# Side-chain edits to a minibinder against a DUF1877 protein

The target was a DUF1877 domain-containing protein from Streptomycetaceae.

Target sequence: MSVDFFWRRVDGTVLDELSPTELRALVPGWSDDDFGPLYAAGAVLAVERNGYLMHVALMKAVGGAGPDLRAAQLPVFGGEERTAVEGDPDCDAEFGEMAVWVLRPDEVRTASAFLDAVGVDELVGTVDAVLAGEVASLGFATPWSEAWAGDLSADLRALKDYFAQAAAAGDAMVKVEAA

Starting minibinder: MSEREELEEELEEAEEEFEKALERYEKIAEIYEERLSSGKKISFKLRYFYRRSFLMLEYALLELIESYNKLYG

Modelled complex:
Amino acid sequence: MSVDFFWRRVDGTVLDELSPTELRALVPGWSDDDFGPLYAAGAVLAVERNGYLMHVALMKAVGGAGPDLRAAQLPVFGGEERTAVEGDPDCDAEFGEMAVWVLRPDEVRTASAFLDAVGVDELVGTVDAVLAGEVASLGFATPWSEAWAGDLSADLRALKDYFAQAAAAGDAMVKVEAA
Amino acid sequence: MSEREELEEELEEAEEEFEKALERYEKIAEIYEERLSSGKKISFKLRYFYRRSFLMLEYALLELIESYNKLYG
């Protein structure tokens, strides 16, 4: 009962050269042999269950300016969709499992600047009631808690640090949702 | 191609992406509402992808607004 998110830093030329299937293959899952080495190298970020909640928190942090609102979406669900398989959510097959998004280097920089500015250390506390409502609405087996809020805050700090490293290197990004 | 022609193409692409996101949202919303109205259990995956489809529609709308403002603003 968890939807996990994975990010992989890539050279921007990769986005134009590779098919959606090839792009998805660049991003290891938890069980892949190369996950550990790529994570240790700072090439991959992974988040268990909290990706959706991070997106909600970032969206709620925005004060209403159009550029800030778009920027808030780039870290998780924003960006160009490059889905390899028709993952129509309304079919009888698995929903959205092959979803792939990409961010160009300028979008990575925009996302990084937003994450730097938003005050991620304080964010979860300011939107606590919204997050509790989202957890209840999705039907997670475990209720929202202070411990979960701490985990989410740690994930947001990791996301900020990861995007800052990618932006500094001039990298693009491939993002994968695993349900 | 001129700057205006490039912006017009961007707007057309954003319109197409918004229409696709809207269609996906409407399809899953219909399934969700049918299950709700008939008293059937709504799975975690259906709840998740229903909410995600709305968030993706929201993103596509913001991209469309940005493209529109680049051309006409």

Every structure and outcome described here was computed, and none was measured in an experiment.

## The middle of the binder's second helix

The first trial changed binder tyrosine 59 to valine, and the predicted outcome for engagement of the target was an improvement. The tyrosine had lain against target Gln73, Gly78 and Gly79, with a hydrogen bond to the Gly79 backbone. Valine kept Gln73 and exchanged the glycines for target Phe77. A compact hydrocarbon beside that ring was probably worth more than the hydrogen bond. Val59 entered the working design.

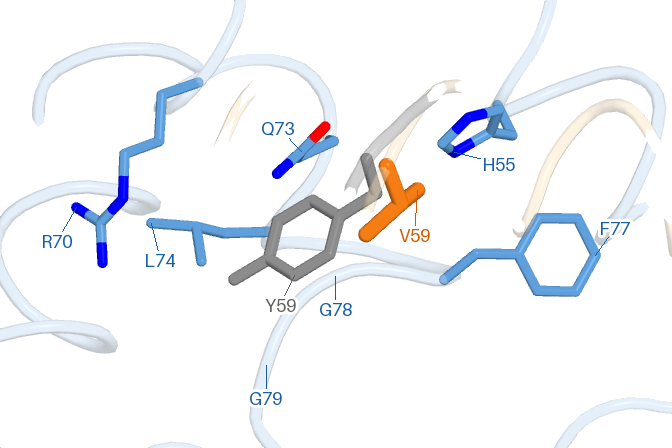
Binder tyrosine 59 (old side chain, gray) to valine (new side chain, orange), with target residues including Gln73, Phe77 and Gly79 in blue. The close-ups each come from a single predicted structure, whose polar contacts are dashed; the discussion ignores those that don't recur across predictions.

With binder tyrosine 48 changed to arginine, predicted binding was far worse. Tyr48 had nestled among target Val3, Tyr52, Leu138 and Glu177, hydrogen bonding to the glutamate. The arginine variant could not be placed reliably on the target, so its contacts were unknown. Despite the nearby acid, a flexible, charged chain was presumably a poor substitute for a ring in these largely nonpolar surroundings. Tyr48 stayed.

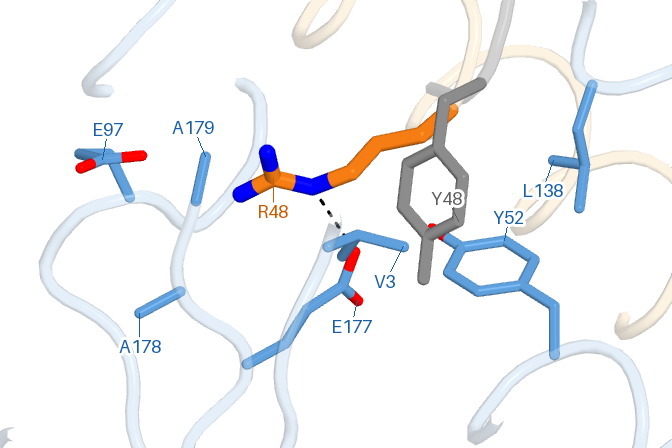
Binder tyrosine 48 to arginine, with target Val3, Tyr52, Leu138 and Glu177.

## The loop and the start of the second helix

Changing serine 43 to lysine, in the binder's loop, made the modelled interaction weaker than the working design's. Neither side chain held a lasting contact with the target. Far along the helix, binder Glu63 lost its salt bridge to target Arg70, but nothing local explained the result. The serine was retained.

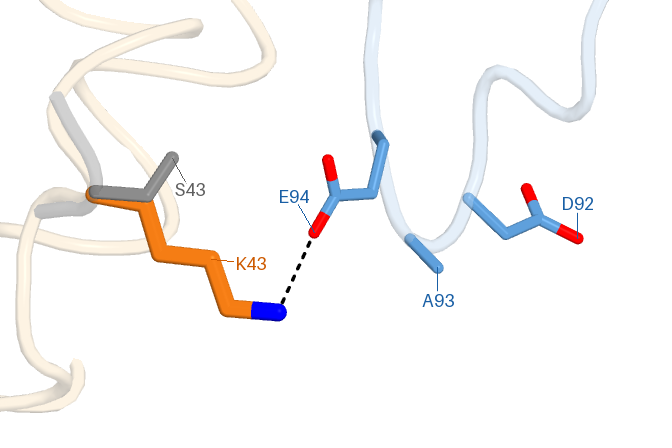
Binder serine 43 to lysine, with target Asp92, Ala93 and Glu94.

When the binder carried lysine 45 to asparagine, its predicted affinity fell. Lys45 had rested on target Ala179, whereas asparagine only grazed target Met1, Val3 and Ala179. Other contacts lapsed too, including a hydrogen bond from binder Arg52 to the backbone of target Gly96. Lysine's longer reach may have helped seat this end of the helix, and the edit was dropped.

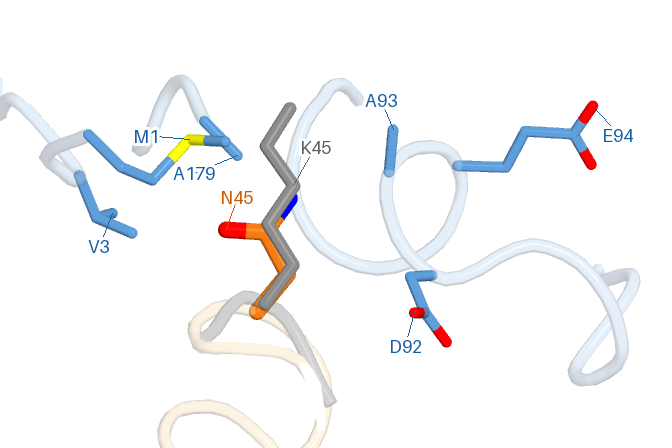
Binder lysine 45 to asparagine, with target Met1, Val3, Glu94 and Ala179.

## Along the contact face of the second helix

The binder with valine 59 changed to isoleucine was expected to bind about as well as the working design. Isoleucine preserved the contacts with target Gln73 and Phe77 and also reached target His55. The site seemed to accept either branched aliphatic residue, with no evident reward for the extra carbon, so Val59 remained.

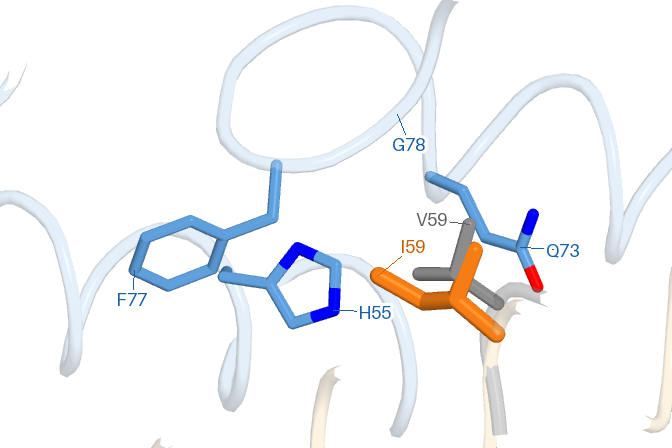
Binder valine 59 to isoleucine, with target His55, Gln73, Phe77 and Gly78.

The computed affinity after changing binder tyrosine 48 to leucine trailed far behind that of the working design. Leucine still met target Val3, Tyr52 and Leu138, but both the packing and the hydrogen bond with target Glu177 were gone. Contacts shifted elsewhere, and a new salt bridge from binder Arg35 to target Glu94 did not compensate. Together with the arginine result, this suggested that the site needed a broad ring with a polar tip, which neither charge nor hydrocarbon alone could supply. Tyr48 was kept.

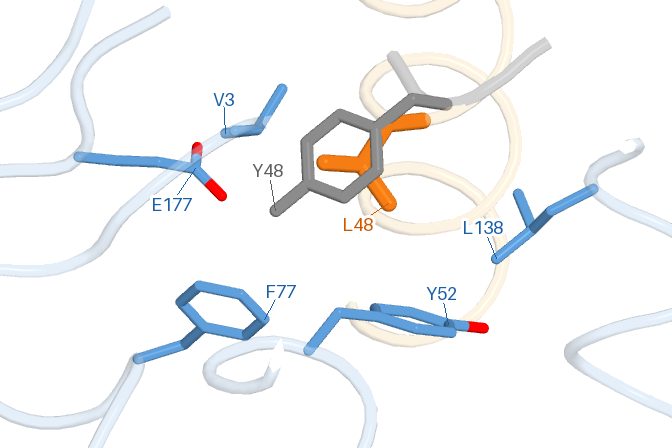
Binder tyrosine 48 to leucine, with target Val3, Tyr52, Leu138 and Glu177.

For binder leucine 62 to glutamate, the predicted outcome was a loss of engagement. Leucine had sat against target Leu69 and Gln73, while glutamate merely brushed target Ala65 and Leu69. The likely cost was replacing a nonpolar partner for the target's leucine with a carboxylate that prefers water. The working design kept Leu62.

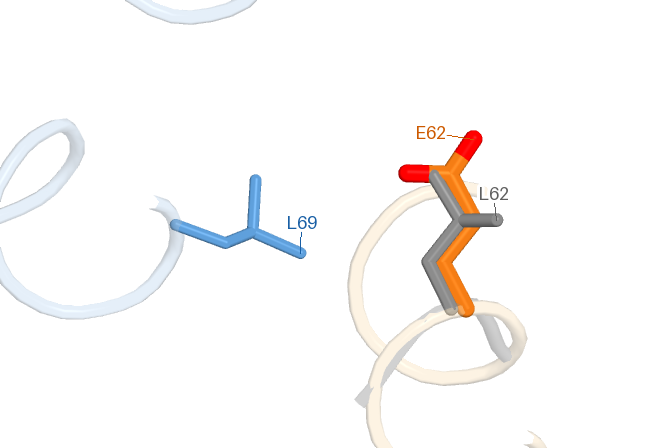
Binder leucine 62 to glutamate beside target Leu69, with the old binder superimposed on the new pose.

Under the edit of binder phenylalanine 49 to tyrosine, modelled binding was worse. Phenylalanine had touched both Phe95 and Ala179 of the target, and tyrosine held only Phe95. The residues differ by just a hydroxyl, so the added bulk or the cost of stripping water from that group may have unsettled the ring. The edit was set aside.

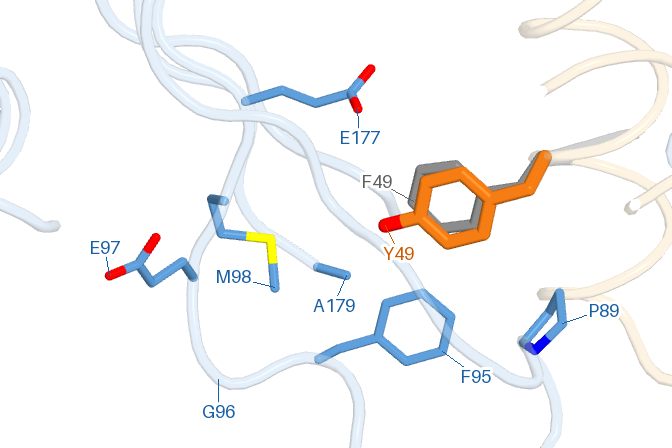
Binder phenylalanine 49 to tyrosine, with target Phe95, Gly96, Glu97 and Ala179.

## The helix ends

Changing binder glutamate 66 to tyrosine made the predicted interaction stronger than the working design's. Glutamate, toward the C-terminal end of the second helix, had leaned on target Arg70. Tyrosine lay instead on Gly66 and Pro67 in a target loop, and binder Leu62 picked up target Gly64. Glycine's exposed backbone and proline's ring are good surfaces for an aromatic side chain, which plausibly explained the gain. Tyr66 joined Val59 in the working design.

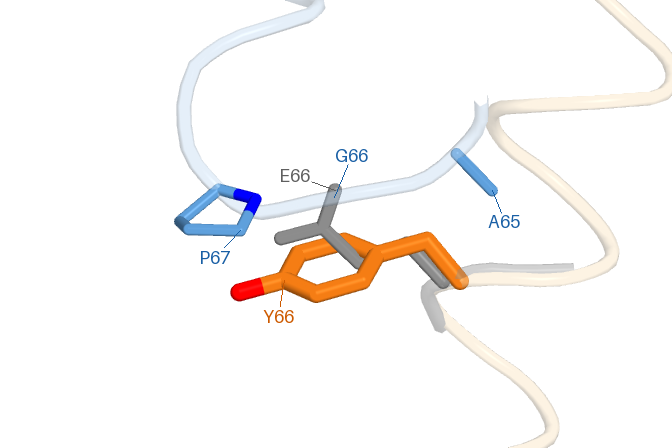
Binder glutamate 66 to tyrosine beside target Ala65, Gly66 and Pro67, with the old binder superimposed on the new pose.

When the binder carried glutamate 34 to aspartate, late in its first helix, predicted affinity held roughly steady. Neither acid made a persistent contact with the target, so shortening the chain while keeping its charge apparently disturbed little. Glu34 was left in place.

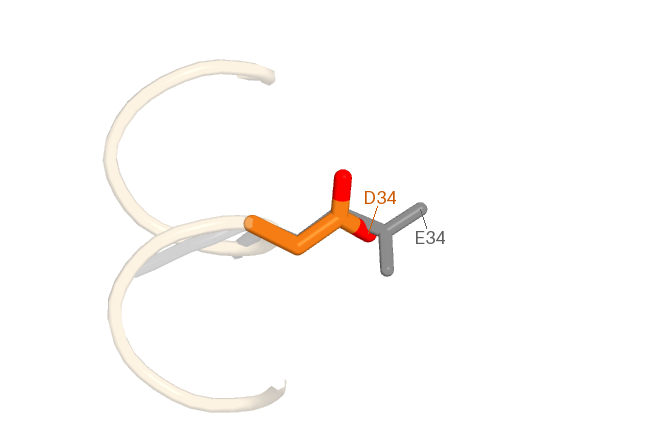
Binder glutamate 34 to aspartate, with no target residue near enough to draw.

## Around target Phe95

The binder with phenylalanine 49 changed to asparagine was expected to bind far less avidly than the working design. In that design the ring spread across target Phe95, Gly96, Glu97 and Ala179. Asparagine made only glancing contact with Phe95, and binder Arg52 lost its hold on target Tyr52 and Gly96. As with tyrosine, polarity seemed unwelcome here, now compounded by the loss of nonpolar surface. Phe49 stayed.

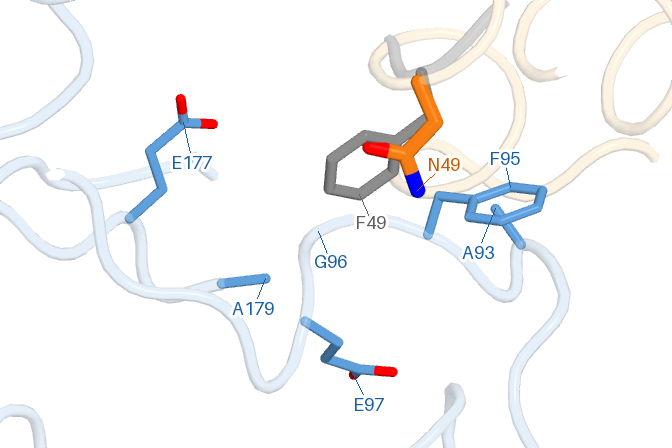
Binder phenylalanine 49 to asparagine, with target Phe95, Gly96, Glu97 and Ala179.

The predicted affinity conferred by binder phenylalanine 49 to isoleucine roughly equalled that of the working design. Of the ring's partners, isoleucine kept only target Phe95, but it found target Met98, as did binder Lys45 and Tyr48. These gains may have offset losses that included the salt bridge from binder Lys45 to target Glu97. Position 49 thus appeared to need hydrophobic bulk, aromatic or otherwise. With no clear gain, the edit was not adopted.

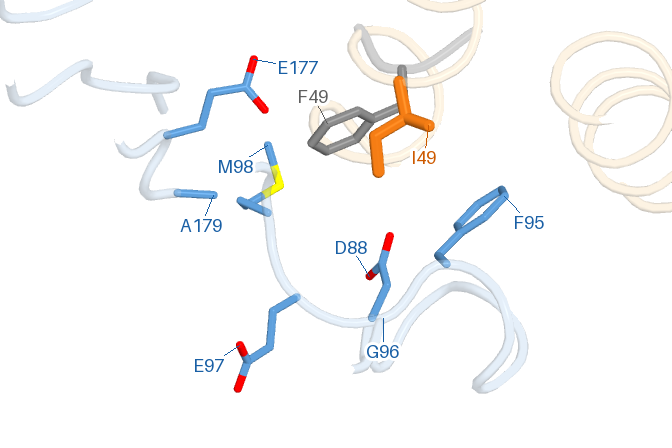
Binder phenylalanine 49 to isoleucine, with target Phe95, Glu97, Met98 and Ala179.

Changing isoleucine 28 to valine, on the binder's first helix, brought essentially no change in predicted engagement. Isoleucine had reached target Phe95, and the shorter valine had no stable partner on the target. That contact was probably peripheral, with binder Phe49 doing more of the work on this loop. Ile28 was retained.

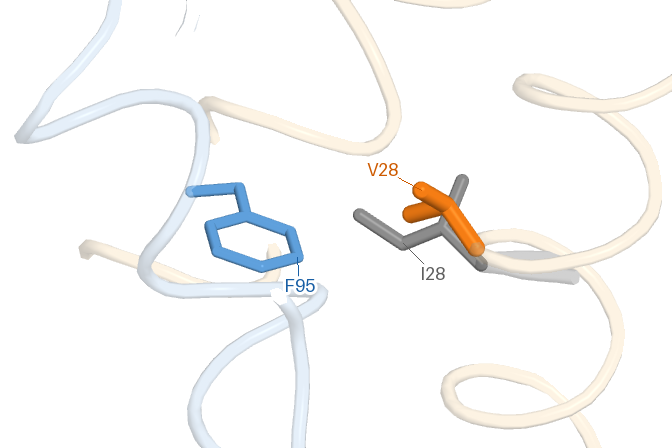
Binder isoleucine 28 to valine, with target Phe95.

## The flanks of the interface

With binder arginine 51 changed to isoleucine, predicted binding was better. From the second helix, arginine had formed a salt bridge with target Glu134 and lain along target Ser137 and Leu138. Isoleucine gave up the bridge and kept the packing. Exposed ion pairs often contribute little, and a less flexible, nonpolar chain may have suited the target's leucine better. Binder Glu63 also gained a hydrogen bond to the backbone of target Arg70, while binder Arg52 lost its bond to target Gly96, so the effect need not have been wholly local. Ile51 was carried forward with Val59 and Tyr66.

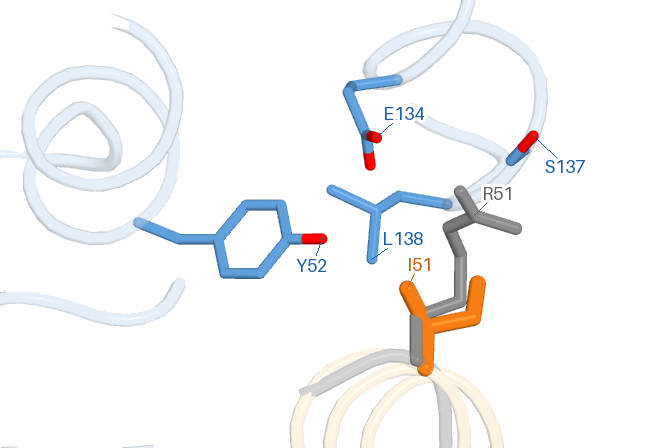
Binder arginine 51 to isoleucine, with target Tyr52, Glu134, Ser137 and Leu138.

When the binder carried glutamate 17 to aspartate, its computed affinity stayed about level. This first-helix position did not consistently touch the target before or after the edit, and the swap was presumably silent for the same reason as at position 34. Glu17 remained.

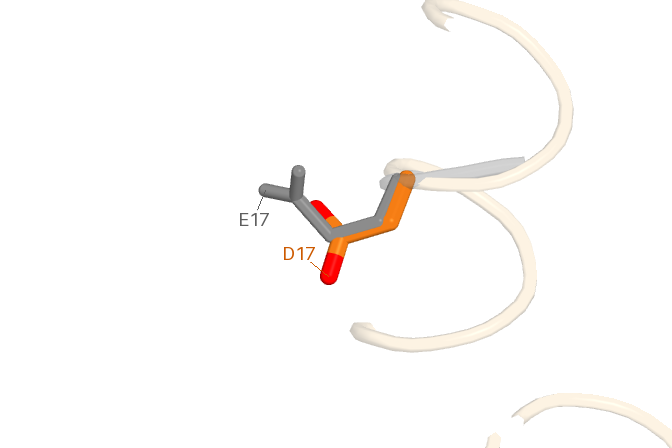
Binder glutamate 17 to aspartate, with no target residue close enough to show.

The binder with isoleucine 31 changed to valine was expected to bind much as the working design did. Isoleucine had extended from the first helix to target Phe95, whereas valine only skimmed target Pro89 and Asp90. As at position 28, a first-helix contact with that ring looked individually dispensable. The working design kept Ile31.

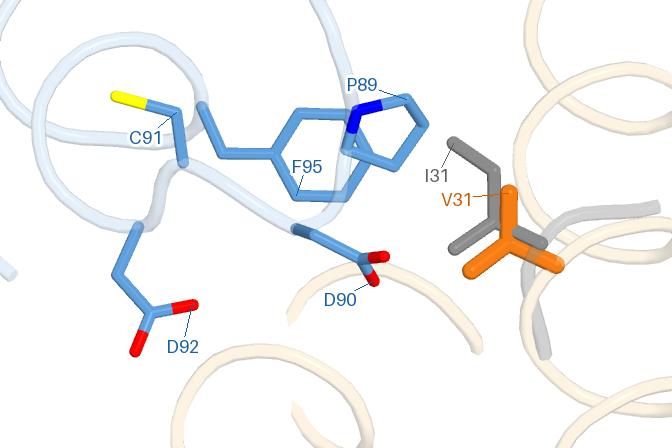
Binder isoleucine 31 to valine, with target Pro89, Asp90 and Phe95.

## Against the target helix bearing Tyr52

The predicted affinity with binder leucine 55 changed to tyrosine trailed that of the working design. Leucine, midway along the second helix, had rested on target Tyr52. Tyrosine added target His55, Val56 and Met59, yet binder Val59 lost target Leu69, and binder Glu63 lost its hydrogen bond to the target Arg70 backbone. The larger ring may have won its local contacts at the expense of the fit farther along the helix. Leu55 stayed.

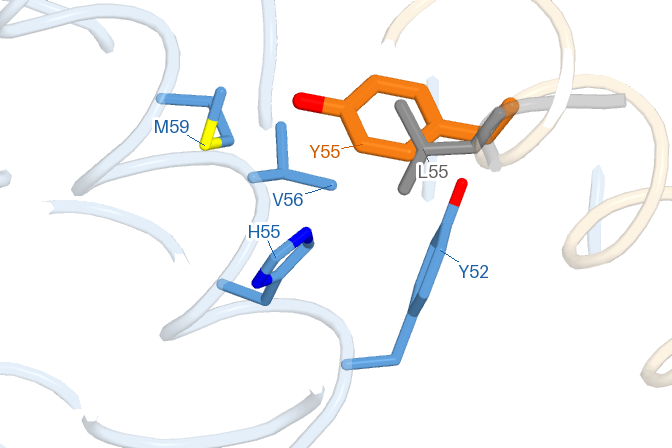
Binder leucine 55 to tyrosine, with target Tyr52, His55, Val56 and Met59.

## The interface as a whole

The best design overall combined tyrosine 59 to valine, glutamate 66 to tyrosine and arginine 51 to isoleucine. It was predicted to bind far better than the starting minibinder, and its interface was modelled with confidence.

Final sequence: MSEREELEEELEEAEEEFEKALERYEKIAEIYEERLSSGKKISFKLRYFYIRSFLMLEVALLELIYSYNKLYG

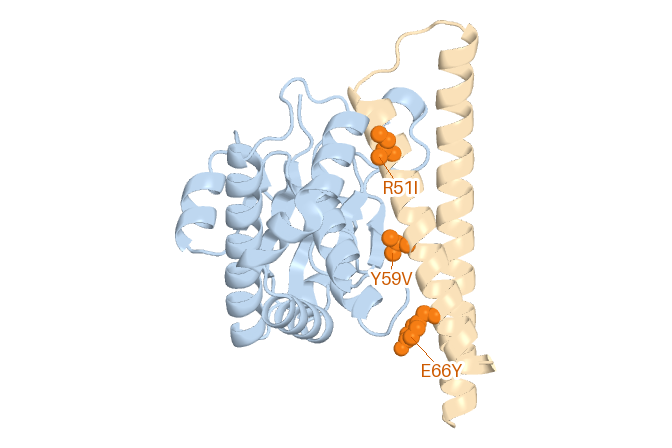
The final complex, with the target in pale blue, the binder in pale orange and the side chains that differ from the start as orange spheres.

The predictions favored a binder whose second helix carried the interface, with positions 48 and 49 the most sensitive of those tried. At 48 they favored tyrosine, which combined nonpolar packing with a hydrogen bond to target Glu177. At 49 they favored a sizeable hydrophobe, phenylalanine or isoleucine, against target Phe95. Salt bridges from binder Arg52 to target Glu177 and from binder Arg24 to target Glu81 appeared in both the starting and final models, but neither position was edited.

Around that core, the favored binder residues were isoleucine at 51 beside target Leu138, leucine at 55 on target Tyr52, valine or isoleucine at 59, leucine at 62 on target Leu69, and tyrosine at 66 over target Gly66 and Pro67. Conservative edits on the first helix made little difference. The predictions argued against arginine or leucine at 48, polar groups at 49, an acid at 62, and tyrosine's bulk at 55 or 59. They also preferred lysine to asparagine at 45 and, for no clear reason, serine to lysine at 43. Overall, they favored side chains matched in size and polarity to each patch of the target, even where that meant giving up a hydrogen bond or a salt bridge.